The target is a bacterial 4-O-methyl-glucuronoyl methylesterase-like domain-containing protein.

Target sequence: MDPHAIAVTGHSRGGKAALLAGATDERVALTAPNGSGCGGAGCYRWQGPKSETMAIIRGPFEFWFGPDLWQWIGREHEMPFDQHFLKAACAPRAMLSTEGLGDLWANPEGTWQTYLAAREVFRFLGVEDNIGIHFREGGHEHGIADWTALLDFAQWKFRGYPLPYRFDTSPFTDLPKAYSWTCPAA

Starting minibinder: VIYDSDPNGPILIYLDDDDDDDGDDLRIRATDKDGNVLLAILVLDENKARAPEIVELIRRKFL

Predicted complex (target, then binder):
Amino acid sequence: MDPHAIAVTGHSRGGKAALLAGATDERVALTAPNGSGCGGAGCYRWQGPKSETMAIIRGPFEFWFGPDLWQWIGREHEMPFDQHFLKAACAPRAMLSTEGLGDLWANPEGTWQTYLAAREVFRFLGVEDNIGIHFREGGHEHGIADWTALLDFAQWKFRGYPLPYRFDTSPFTDLPKAYSWTCPAA
Amino acid sequence: VIYDSDPNGPILIYLDDDDDDDGDDLRIRATDKDGNVLLAILVLDENKARAPEIVELIRRKFL
């Protein structure tokens, strides 16, 4: 048994906090934000329709972020970084995003893009399987399908049970790339 | 919530109630019968009223 079988999860603003906790606390073995969106597992540089934006999170969450972040409001496409950096900071420890396809506020398109970007870092480190993403039908909620995905991923990662389904697919196969780095060829 | 009554030593699932505020965090710990932690879950900014549902799902997946 891995003595570090500690997972952190949370929904929406709790998911933003969960991602930061997993990225900054080495004791966290599995980081699992749910529907965390902008400032969480989403993407500043790609915001699908009706997404929570940087301008919006500045209101209620201004003190959660460094003040230099706000200079990018209106210029998000010019940012030299995005939330895949926080996802990559979890590596080589496990990370799973759980998302609703109808949860437009949480920017599922952008969450997929930062997953792809972070996966390149996990692949470089030889641990590509330690990052996953799971989409389900439904909106902005932390429901049974999300919890089931978390537990299935944790069972695989901590207990060696086989994965019952894929954690590396999405319906967003035609989105433009929102990142510039890829893992060097082995 | 503790529900280990199986003499074969199944997984024990605890609900840590150290923080009694109105749902900021939920702490769940699953251990074997010897007290080894198999999974500890910290749920940030979660409504504690959902704890029974979450515990039951964990029990089904781990048992």
């Amino acid at each position: 048994m891995d003595p570090h079988a500690i997972a952190v999860t949370g929904h929406s603003r709790g998911g933003k906090a969960a991602l930061l906790a997993g990225a900054t606390d080495e004791r966290v073995a599995l980081t699992a934000p749910n529907g965390s969106g902008c400032g969480g597992a989403g993407c500043y540089r790609w915001q699908g329709p009706k997404s929570e934006t940087m301008a919006i999170i500045r209101g209620p969450f201004e003190f959660w972020f460094g003040p230099d972040l706000w200079q990018w409001i209106g210029r998000e496409h010019e940012m030299p970084f995005d939330q895949h950096f926080l996802k990559a900071a979890c590596a080589p420890r496990a990370m799973l995003s759980t998302e609703g396809l109808g949860d437009l506020w949480a920017n599922p398109e952008g969450t997929w893009q930062t997953y792809l970007a972070a996966r390149e870092v996990f692949r470089f480190l030889g641990v590509e399987d330690n990052i996953g993403i799971h989409f389900r039908e439904g909106g902005h909620e932390h429901g049974i399908a999300d919890w089931t995905a978390l537990l299935d991923f944790a069972q695989w990662k901590f207990r060696g049970y086989p994965l019952p389904y894929r954690f590396d697919t999405s319906p967003f196969t035609d989105l433009p790339k929102a990142y510039s780095w890829t893992c060097p060829a082995a | 919530v503790i529900y280990d009554s199986d003499p074969n030593g199944p997984i024990l699932i605890y609900l840590d109630d150290d923080d009694d505020d109105d749902g900021d965090d939920l702490r769940i710990r699953a251990t074997d019968k010897d007290g080894n932690v198999l999974l500890a879950i910290l749920v940030l900014d979660e409504n504690k009223a959902r704890a029974p549902e979450i515990v039951e799902l964990i029990r089904r997946k781990f048992l």

All structures and binding effects described here come from computation, and none was measured.

## Trial 1: Positions 4 and 44

D4E+L44I outperformed the starting design in silico and became the current lead. Binder residue 44, in the loop after the fourth strand, kept its backbone hydrogen bond with target T9 and its packing against V8, A17 and A18. As isoleucine it also reached target G14, suggesting that a side chain branched nearer the backbone fitted this nonpolar patch better. Binder position 4 made no lasting contact either way, so L44I was the likelier cause, though it was not tested alone.

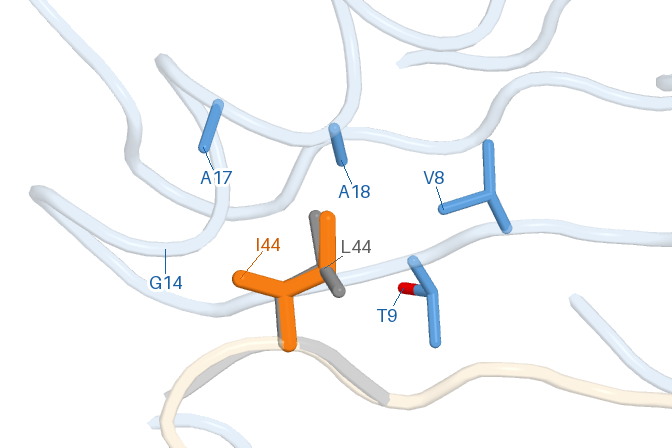
L44I, with the old side chain in gray, the new one in orange, and target V8, T9, G14, A17 and A18 in blue. In every panel, a dashed line is a polar contact in that particular model; the description keeps to bonds found in a majority of the models.

## Trial 2: Positions 11, 39 and 61

I11V+L39Q+K61P ranked far worse than the current lead. The binder could no longer be placed reliably, leaving only the old contacts as clues. Its I11 had just grazed target R159, while its L39 had rested against target F158. Binder K61, in the helix, had formed a salt bridge with target D152 and contacted T148, L151 and Q155. Proline removes that charge and tends to disrupt helices, and polar glutamine was probably a poorer partner for an aromatic ring.

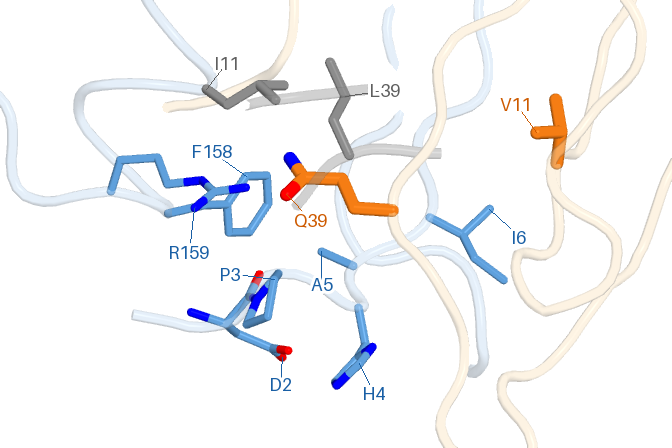
L39Q+I11V, with target residues including A5, F158 and R159.

## Trial 3: Positions 39, 50 and 62

L39F+R50H+F62K was expected to be a much weaker binder. The binder shifted on the target, and its F39 touched target A5 and A154 as well as F158. In the binder's helix, R50H lost a hydrogen bond to the backbone of target H142, and F62K lost packing against target Q155 and R159. Other contacts came and went, but these losses plausibly outweighed anything the larger ring added.

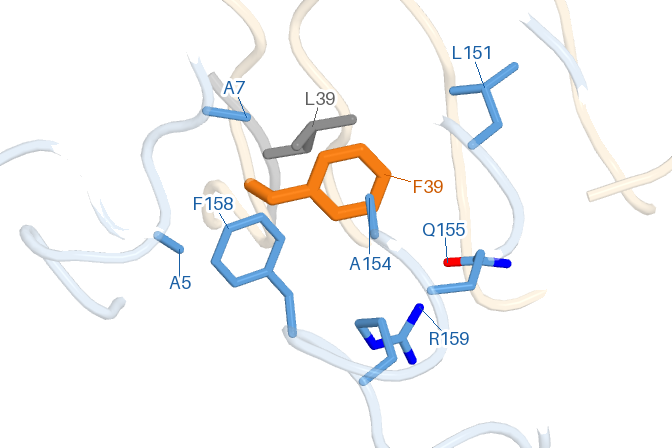
L39F, with target residues including A5, A154 and F158.

## Trial 4: Positions 13, 37 and 45

I13V+V37L+D45M was superior by the score, and all three replacements were carried forward. Binder loop residue D45 had formed a salt bridge with target R13. Methionine gave that up but lay against target R13, G14 and W64. An exposed salt bridge often contributes little, so covering the tryptophan with a flexible, nonpolar chain may have been a good trade. The credit could be shared, however: V37L swapped contact with target D2 for a light touch on A5, and binder L38 and I41 gained packing. Binder position 13 stayed out of the interface.

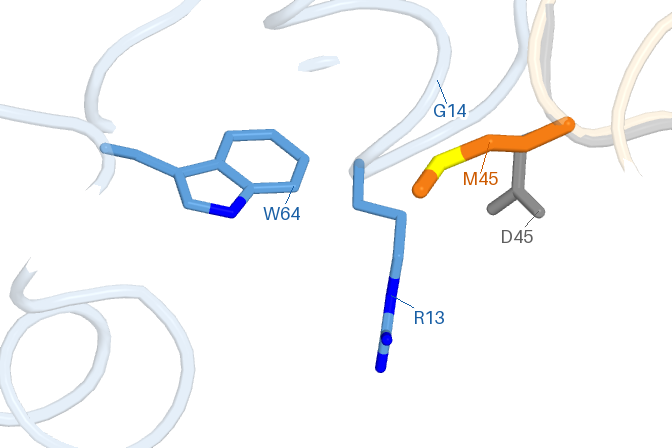
D45M beside target R13, G14 and W64.

## Trial 5: Positions 14 and 63

Y14R+L63E ranked better and took over as the current lead. Neither binder position, one in the second strand and one at the chain's end, held a steady contact before or after, and binder L57 lost its packing against target I144. The contacts did not explain this gain.

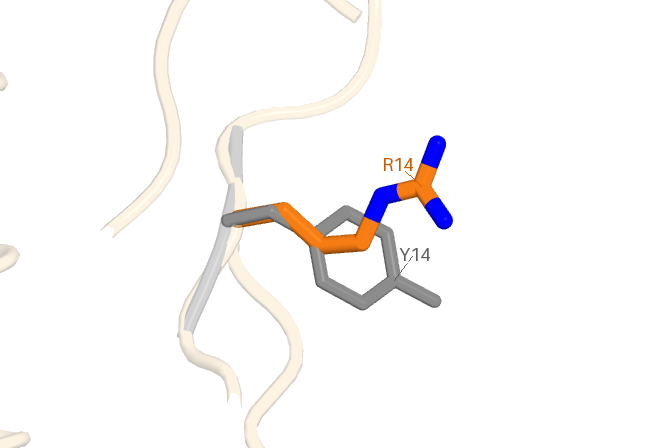
Y14R, with no target residue near enough to be drawn.

## Trial 6: Positions 20 and 40

With D20P+A40S, the ranking was about the same, and the current lead stayed. Binder position 40, in the fourth strand, hydrogen-bonded to target A5 and A7 through backbone atoms, which serine supplies just as alanine does. Serine added contact with target I6 without evident benefit. Binder loop position 20 did not engage the target in either form.

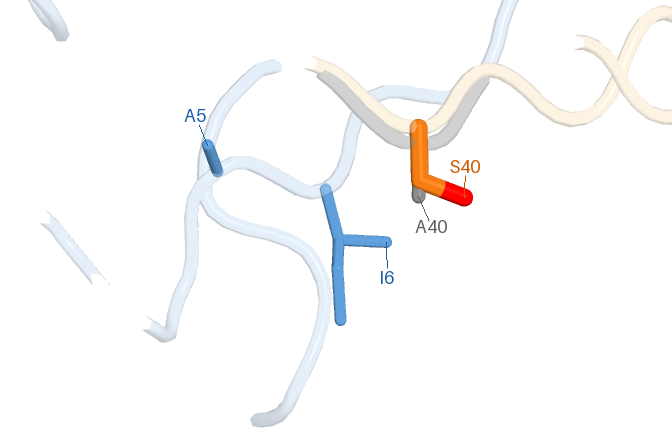
A40S next to target A5 and I6.

## Trial 7: Positions 40 and 41

A40S+I41L performed on a par with the current lead in silico and was not kept. Binder S40 behaved as before. Its neighbor L41 retained target A7 and W147 but lost T9, while binder L57 regained target I144. The strand apparently tolerated either nonpolar isomer at position 41.

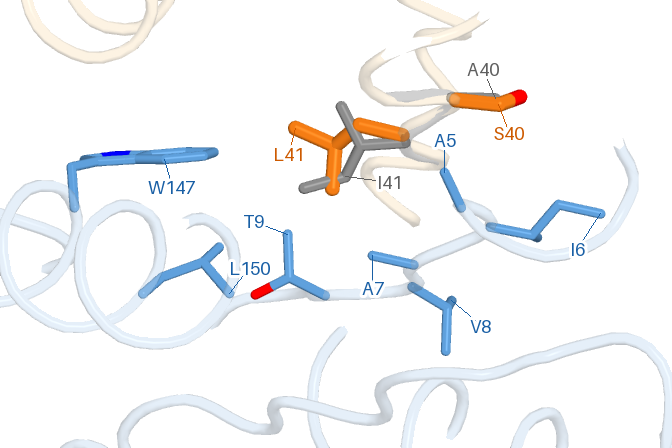
A40S+I41L, with target residues including I6, A7, T9 and W147.

## Trial 8: Positions 12, 40 and 41

L12V+A40S+I41L was roughly level by the score, leaving the current lead in place. Binder S40 and L41 repeated their contacts from the previous trial. Position 12, in the binder's second strand, had no stable target partner as leucine or valine, consistent with the lack of change.

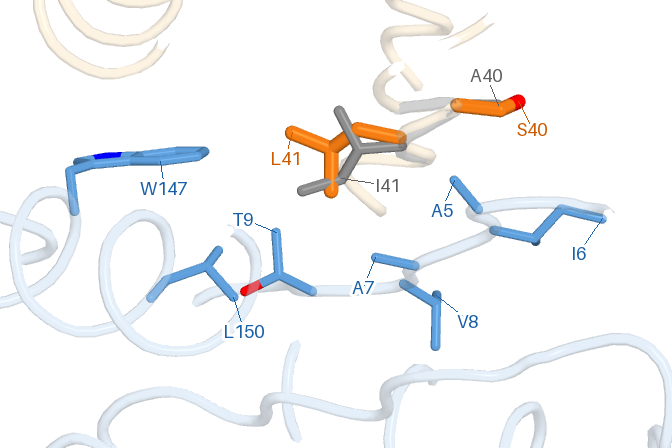
A40S+I41L alongside target A5 through T9, W147 and L150.

## Trial 9: Positions 58 and 62

I58T+F62Y underperformed in silico. Both replacements put a hydroxyl group on the binder helix's contact face. Binder T58 still met target L151, whereas Y62 lost the contact that phenylalanine had made there, keeping target Q155 and R159. Binder L38 also let go of target R159. Poorer nonpolar cover for L151 may have cost more than new contacts with target H142 and W147 returned.

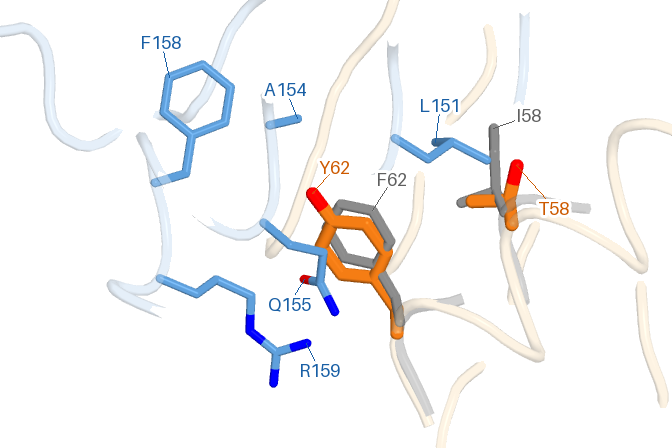
I58T+F62Y, with target residues including L151, Q155 and R159.

## Trial 10: Positions 38 and 45

L38F+M45K gave what was expected to be a weaker binder. In the fourth strand, binder F38 lost leucine's packing against target R159 and only brushed A5. Binder K45 reached the same target residues as methionine, R13, G14 and W64, but brought a positive charge near the arginine. Either the lost packing or charge repulsion could have been responsible.

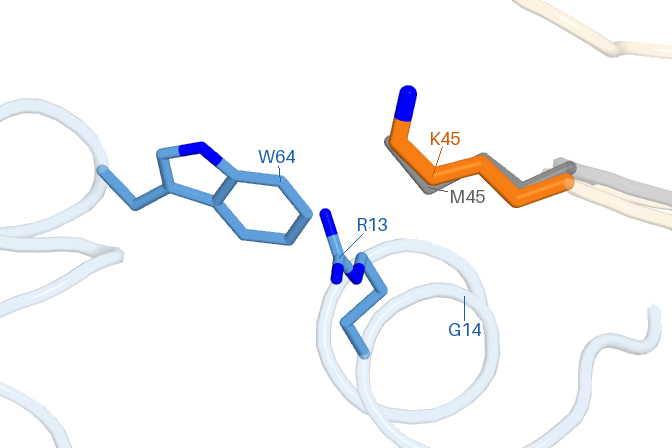
M45K beside target R13, G14 and W64.

## Trial 11: Positions 39 and 53

By the score, L39F+E53G was far inferior. Binder F39 kept target F158 and added A5, but binder I44 lost target G14, and backbone hydrogen bonds from binder K61 and F62 disappeared. Binder E53 had only skimmed target I144, so glycine may have mattered more by loosening the helix. L39F had now appeared in two large drops, though never alone.

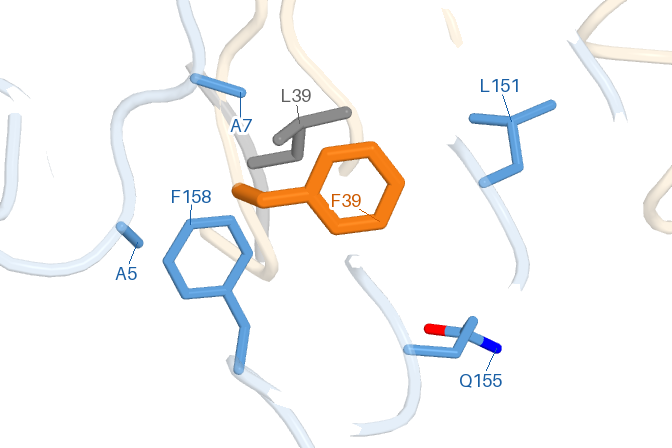
L39F among target A5, A7, L151, Q155 and F158.

## Trial 12: Positions 43 and 50

V43N+R50H ranked far worse. Binder N43, in the fourth strand, still sat against target T9 and W147, but a polar amide is costly to bury in place of valine. Histidine at binder position 50 again failed to reproduce arginine's hydrogen bond to target H142, probably for lack of reach. Binder L38, I41 and I44 also lost contacts, while I28 and L57 gained some.

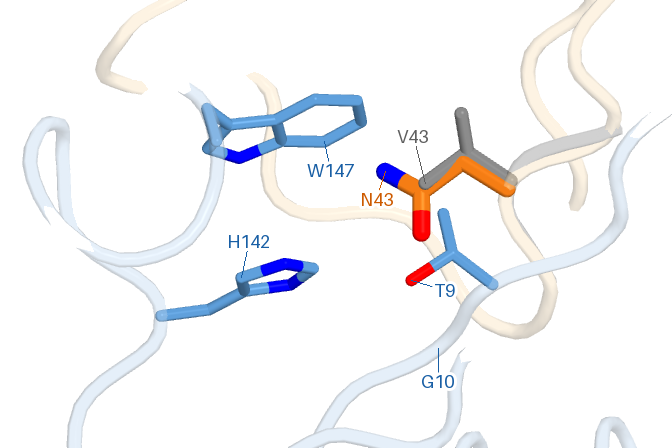
V43N near target T9, G10, H142 and W147.

## Trial 13: Positions 38, 39 and 54

L38E+L39R+I54M underperformed by a wide margin in silico. No trustworthy arrangement of the complex emerged. In the current lead, these binder positions had touched target R159, F158 and W147, respectively. Turning two adjacent leucines into charged residues likely undermined the strand's nonpolar packing, even though glutamate could in principle pair with R159.

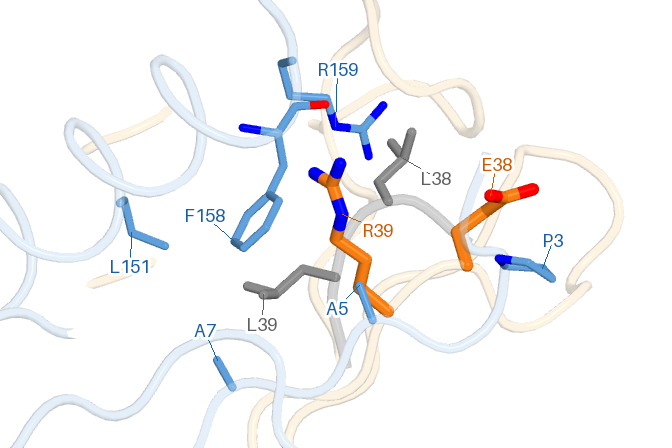
L38E+L39R, with target residues including F158 and R159.

## Trial 14: Positions 38 and 54

L38M+I54F was inferior to the current lead by the score. Binder M38 still contacted target R159, and binder F54, in the helix, still met target W147. The unchanged partners offered no explanation, although side-chain shape may have mattered as well as nonpolar character.

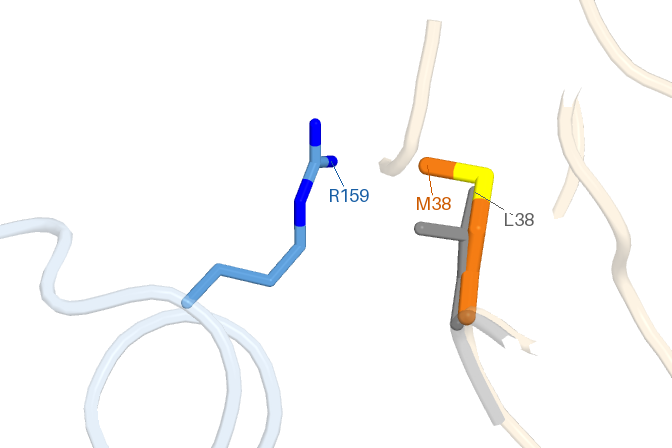
L38M next to target R159.

## Trial 15: Positions 43 and 50

The design carrying V43T+R50Q ranked worse. Binder T43 preserved valine's branched shape and its contacts with target T9 and W147, but added polarity. Binder Q50 made only glancing contacts around target H142 and lost the hydrogen bond. The drop was smaller than with V43N+R50H, perhaps because threonine mimics valine better, though both positions differed.

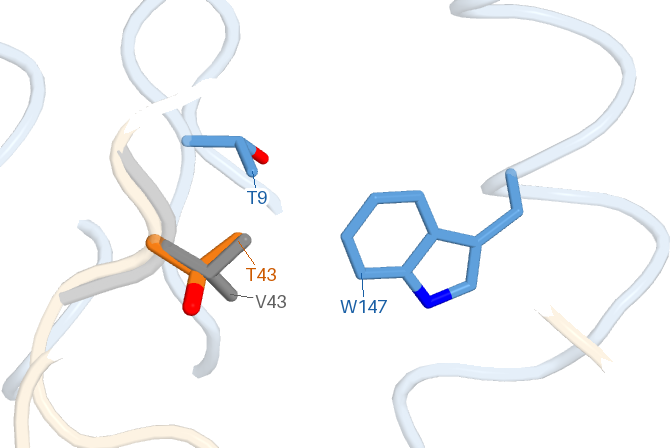
V43T beside target T9 and W147.

## Trial 16: Positions 44, 50 and 54

I44T+R50S+I54L was expected to be a far weaker binder. Binder T44 gained hydrogen bonds to the backbone of target T9 and G14 but lost packing against V8 and A17. The short serine at binder position 50 no longer engaged the target, while L54 stayed on target W147. The new hydrogen bonds apparently could not make up for the missing packing and arginine.

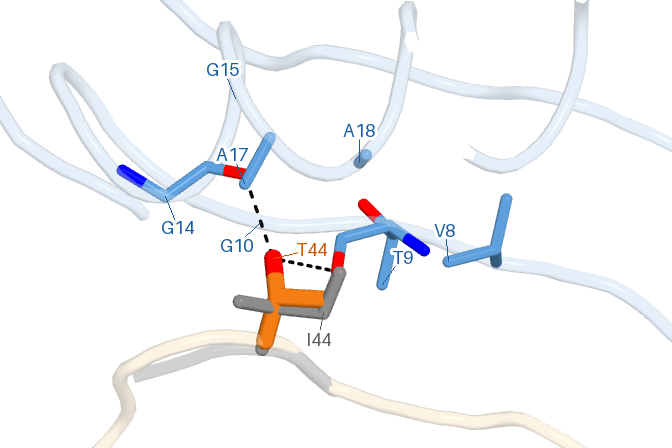
I44T, with target residues including V8, T9, G14, A17 and A18.

## The final design

The best design came from trial 5 and ranked far better than the start. It carried D4E+I13V+Y14R+V37L+L44I+D45M+L63E, and its interface was predicted with confidence.

Final sequence: VIYESDPNGPILVRLDDDDDDDGDDLRIRATDKDGNLLLAILVIMENKARAPEIVELIRRKFE

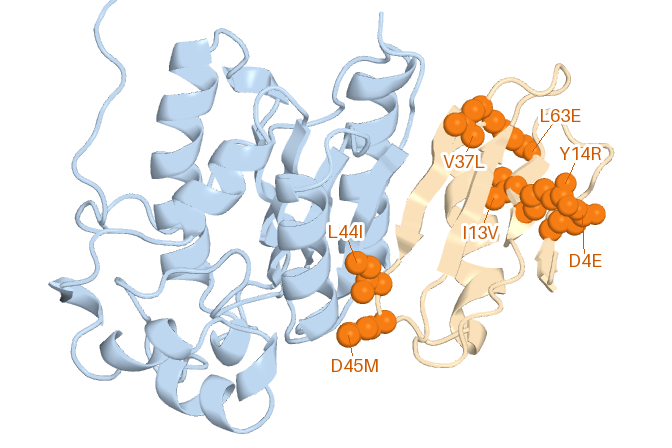
The final complex, with the target in pale blue, the binder in pale orange and side chains that differ from the start as orange spheres.

## What this target wants

The predictions favor a binder strand that pairs with the target's backbone at A5, A7 and T9, using binder positions 40, 42 and 44. Around those bonds they favor nonpolar side chains: leucines at 38 and 39 for target R159 and F158, isoleucine or leucine at 41 and valine at 43 for target W147, and isoleucine at 44 for target V8, G14, A17 and A18. Binder position 40 accepts alanine or serine, and methionine at 45 appears to suit target R13 and W64 better than either charge tried.

On the binder helix, the preferred pattern is R50 bonding to the backbone of target H142, I54 and L57 covering target W147, I58 and F62 covering target L151, and K61 pairing with target D152.

Because replacements came in groups, the warnings are inferences. The predictions argue against replacing binder R50, adding polarity at 38, 39, 43, 44, 58 or 62, putting aromatic rings at 38, 39 or 54, and introducing proline or glycine into the helix.